The starting design was an 89-residue helical minibinder with no dependable predicted position on its target, a cold-shock domain (CSD) protein from Alphaproteobacteria. All structures and binding outcomes here were computed, not measured.

Target: MSNTGKIKWFNPTKGYGFIDTGEEGKDLFLHVSALQESGIDQITEGESVEYEIGENRGKPTAVNIKKI

Starting binder: MSLRERLRRIFRRLARRRGPKSFEEVKEAYIDIAYKFLGDRVGNWFKTNGVIMVIHANDRKMSVDEAVDMFNAALVGEALDHGAYENVL

The first mutant changed N to E at position 58, in the binder's third helix, and the prediction was that binding went up. The binder now settled into a defined position, with E58 forming a salt bridge to R57 in a target loop. Glutamate reaches farther than asparagine and carries a negative charge, and either could have helped it engage the arginine. This mutant became the running best.

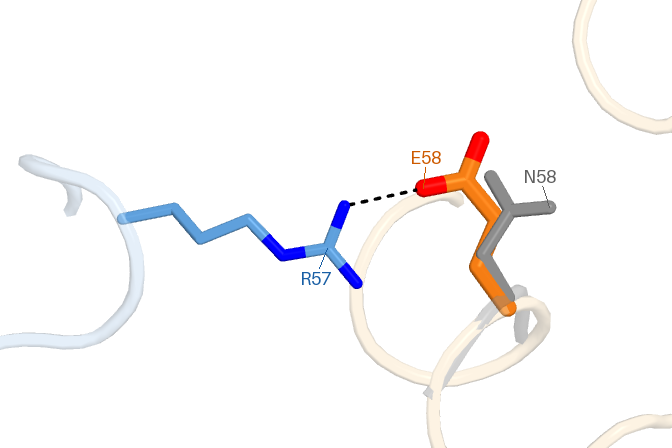
N to E at position 58 beside target R57, with the old side chain in gray, the new one in orange and the target in blue. Dashes in these pictures mark polar contacts in a single prediction; a bond that most other predictions lack is treated as absent in the text.

The mutant with W to F at position 45, set against the running best, was modelled as an equivalent binder. On helix 3, the tryptophan had rested against target W9 and F18 and hydrogen-bonded to target D27. Phenylalanine touched F18 and D27 but could not donate that bond. New contacts elsewhere, including binder M53 against target Y16, may have compensated. W45 stayed.

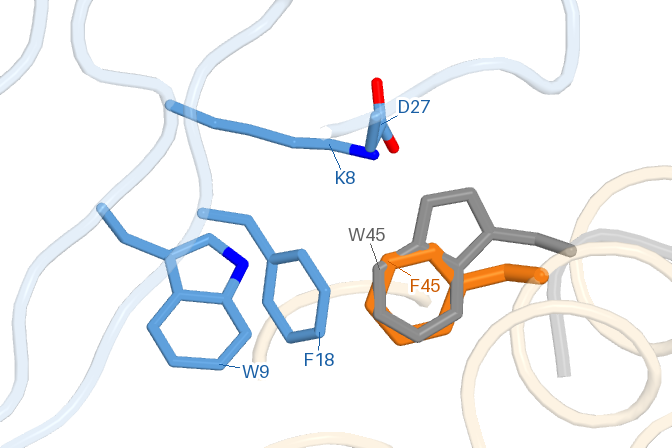
W to F at position 45, with target K8, W9, F18 and D27.

For M to F at position 70, in helix 4, the computation gave weaker binding. Methionine had lain against target Y16, and with phenylalanine the binder could no longer be placed reliably. A rigid ring may fit poorly where a flexible chain can bend around the tyrosine.

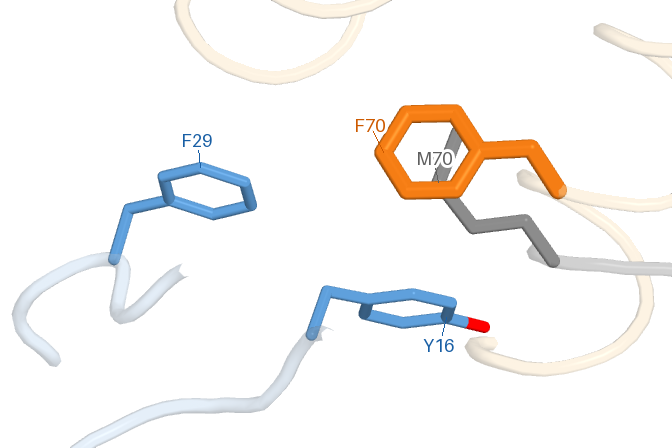
M to F at position 70, with target Y16 and F29.

With E to W at position 66, the binder was expected to hold the target about equally well. This helix 4 glutamate had no consistent partner, whereas tryptophan reached T13 and K14 in a target loop. Other contacts came and went, with binder W45 leaving target W9, and the substitution was not kept.

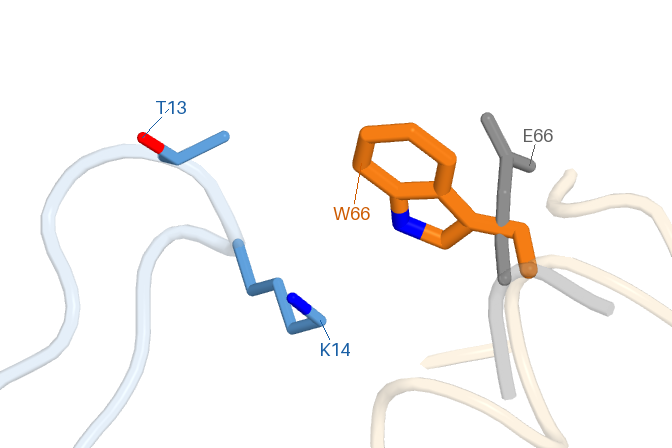
E to W at position 66, with target T13 and K14.

The call for G to N at position 77 was a rise in predicted binding. Glycine, on helix 4, had only grazed target W9, and asparagine supplied a side chain to lie against it. Covering that ring plausibly helped, although binder W45 lost its own contact with W9. Binder R41 also met target E24. The running best now carried E58 and N77.

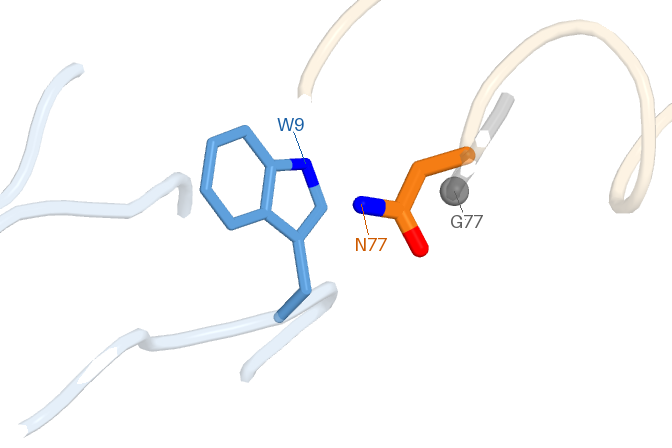
G to N at position 77, with target W9.

Set against this new running best, W to F at position 45 was predicted to make a far weaker binder. Phenylalanine again touched target F18 and D27 without the hydrogen bond, and binder R41 lost target E24. The local change resembled the one tolerated earlier, so the contacts did not readily explain the size of the drop. A substitution that looks harmless in one sequence may be costly in a close relative.

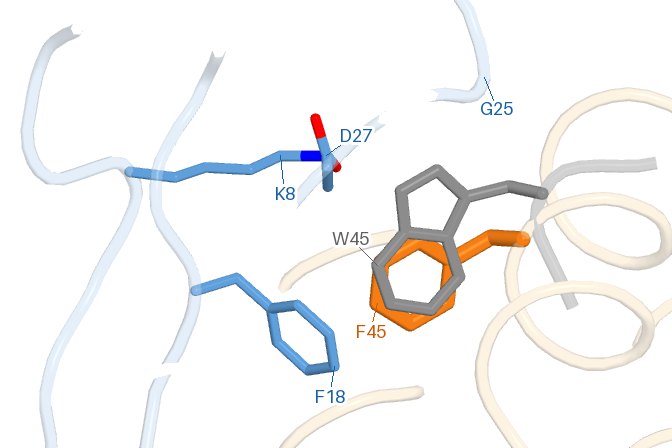
W to F at position 45, with target K8, F18, G25 and D27.

Computed binding weakened for N to L at position 49. This helix 3 asparagine had sat against target F18. Leucine kept that contact and added target D27, while binder I52 parted from target T61. Pressing a greasy side chain against a charged aspartate may have been the cost.

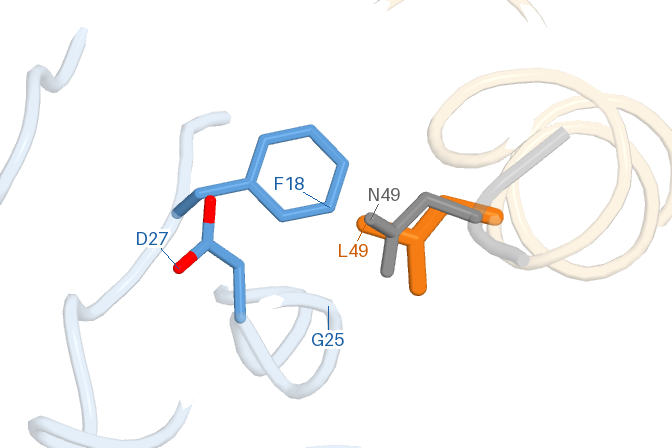
N to L at position 49, with target F18, G25 and D27.

The mutant with I to D at position 55 was expected to bind much worse. From helix 3, isoleucine had nestled against target N56, R57 and K59, with a backbone hydrogen bond to R57. Aspartate left no trustworthy arrangement of the complex. An acid might seem suited to two positive neighbours, but arginine and lysine also have long hydrocarbon stems, which probably favored a nonpolar partner here.

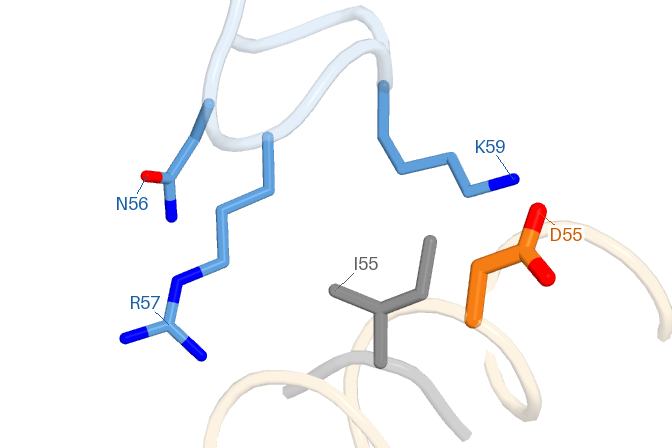
I to D at position 55, with target N56, R57 and K59.

For E to Q at position 58, predicted binding was flat. Glutamine replaced the salt bridge to target R57 with a hydrogen bond. Since it is as long as glutamate but neutral, reach and a polar tip appeared to matter more than charge. E58 was retained.

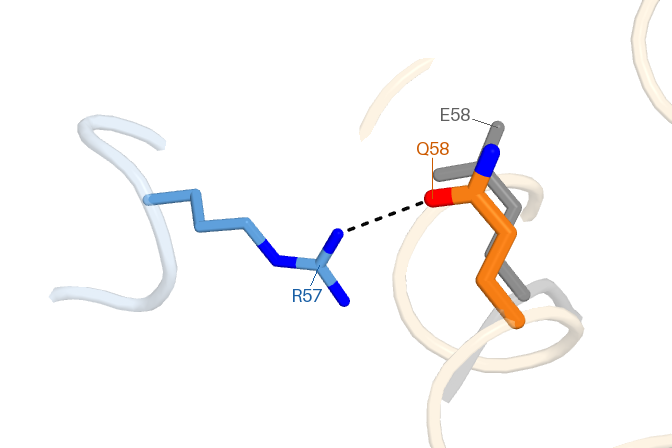
E to Q at position 58, with target R57.

Compared with the running best, the mutant with E to Y at position 58 was modelled as a weaker binder. Tyrosine found no lasting contact in place of the salt bridge, and the backbone of binder I55 also lost its hydrogen bond to target R57. The bulky ring presumably could not put its hydroxyl where the arginine needed it.

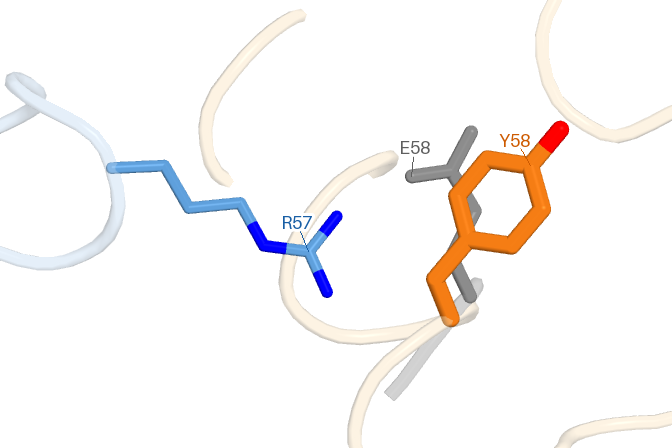
E to Y at position 58, with target R57.

The computation for E to L at position 58 gave far weaker binding, and the binder lost its defined placement. Leucine's side chain can offer target R57 neither a salt bridge nor a hydrogen bond, which fitted the apparent need for a long, flexible, polar residue.

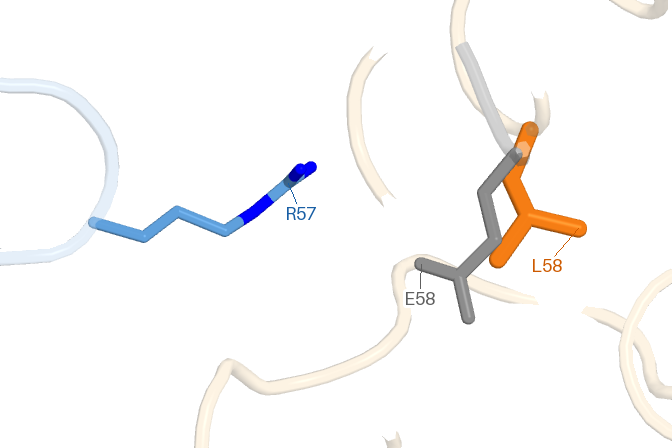
E to L at position 58, with target R57.

With W to V at position 45, the design was predicted to bind much worse. No convincing bound arrangement remained. Small, branched valine probably could neither cover target F18 as tryptophan had nor replace its hydrogen bond to target D27.

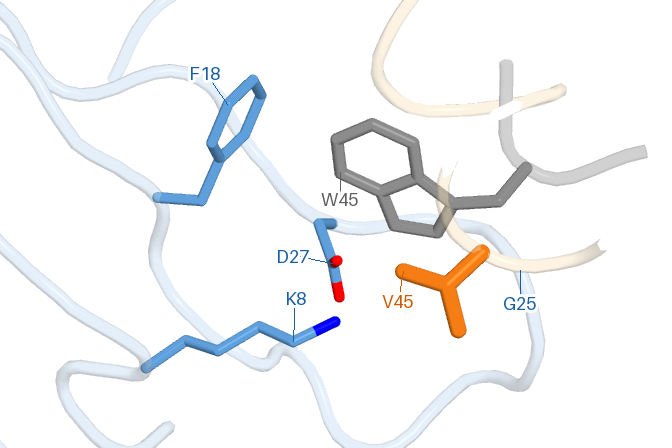
W to V at position 45, with target K8, F18, G25 and D27.

The call for M to W at position 70 was a steep fall in modelled binding. As with phenylalanine, replacing the methionine that lay on target Y16 left the binder's position uncertain. The larger ring fared worse, suggesting limited room beside that tyrosine.

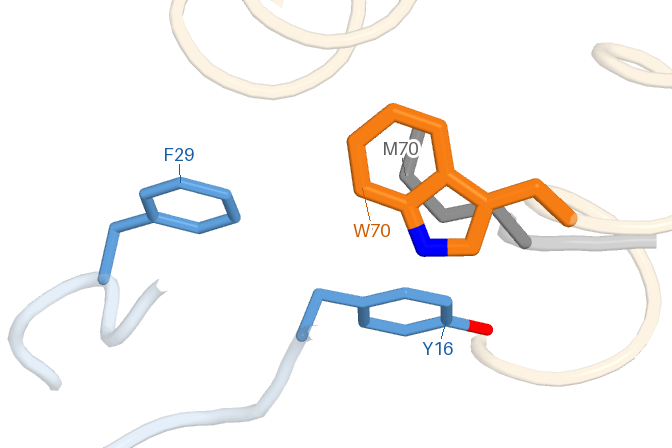
M to W at position 70, with target Y16 and F29.

The mutant with D to I at position 81, set against the running best, was a far stronger predicted binder. Aspartate, on helix 4, had formed a salt bridge with target K8, and isoleucine lay against that lysine instead. Elsewhere, binder W45 regained target W9, binder M53 met target Y16, and binder H56 hydrogen-bonded to the backbone of target K14, while some packing on target E24, N56 and T61 was lost. Nonpolar contact with the lysine's stem may have seated the binder better on the aromatic residues. I81 joined E58 and N77 in the running best.

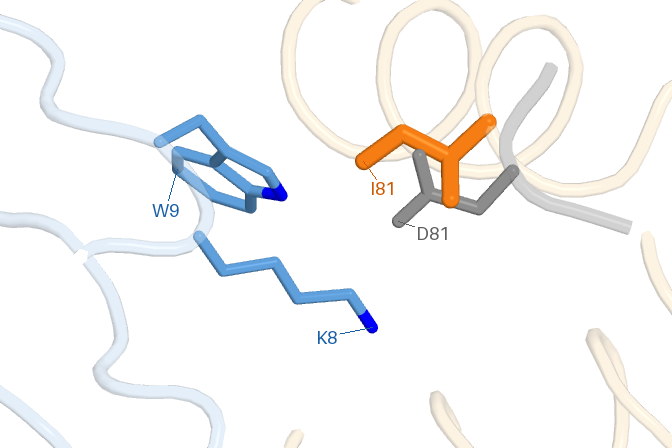
D to I at position 81, with target K8 and W9.

Computed binding was far weaker for V to D at position 51, in helix 3. Aspartate kept valine's contact with target K59 and even added a salt bridge to it. Binder I52 and I55 gained packing, but the three contacts just acquired by W45, M53 and H56 disappeared. That shift, together with the cost of stripping water from a charged group, may have outweighed the new ion pair.

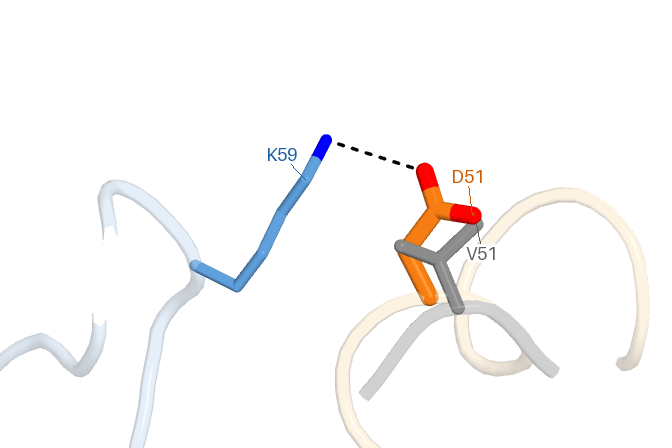
V to D at position 51, with target K59.

The mutant with H to W at position 56 was expected to bind much worse. This helix 3 histidine had rested on target Y16 and F29 and hydrogen-bonded to the backbone of target K14. Tryptophan kept all of that and also reached target G15, H31 and V32, but binder R60 lost its own hydrogen bond to the K14 backbone. Crowding was one possible cause, though the contacts alone did not account for so large a drop.

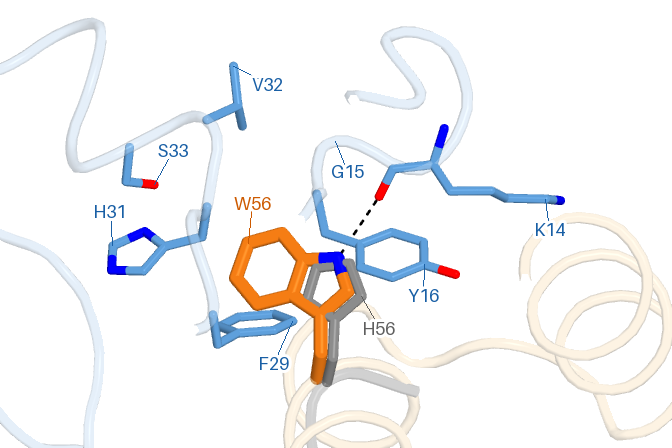
H to W at position 56, with target K14, G15, Y16, F29, H31, V32 and S33.

The best design overall combined N to E at position 58, G to N at position 77 and D to I at position 81. It had a confidently modelled interface and was predicted to bind far better than the start.

Final binder: MSLRERLRRIFRRLARRRGPKSFEEVKEAYIDIAYKFLGDRVGNWFKTNGVIMVIHAEDRKMSVDEAVDMFNAALVNEALIHGAYENVL

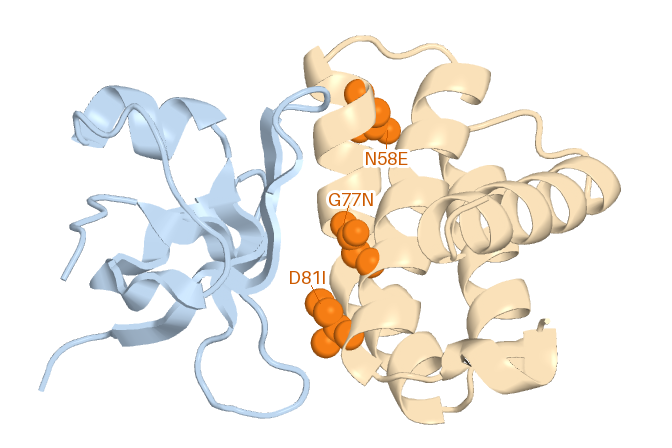
The final complex, with the target in pale blue, the binder in pale orange and the side chains that differ from the start as orange spheres.

Taken together, the predictions favored a binder that laid helices 3 and 4 across the target's aromatic strand residues W9, Y16, F18 and F29. On the binder, that meant tryptophan at 45 for both a broad ring and a hydrogen bond to target D27, compact polar asparagines at 49 and 77, a modestly sized histidine at 56 and a flexible methionine at 70. Binder I52, M53 and A74 completed the cover but were not varied.

Around that patch, the predictions favored nonpolar side chains at binder positions 51, 55 and 81, against target K59, R57 and K8 respectively, and a long polar one, glutamate or glutamine, at 58 to meet the tip of target R57. They argued against aspartate at those three nonpolar positions, even where it made a salt bridge, and against leucine at 49 or 58, tyrosine at 58, smaller residues at 45, and bulkier aromatics at 56 or 70.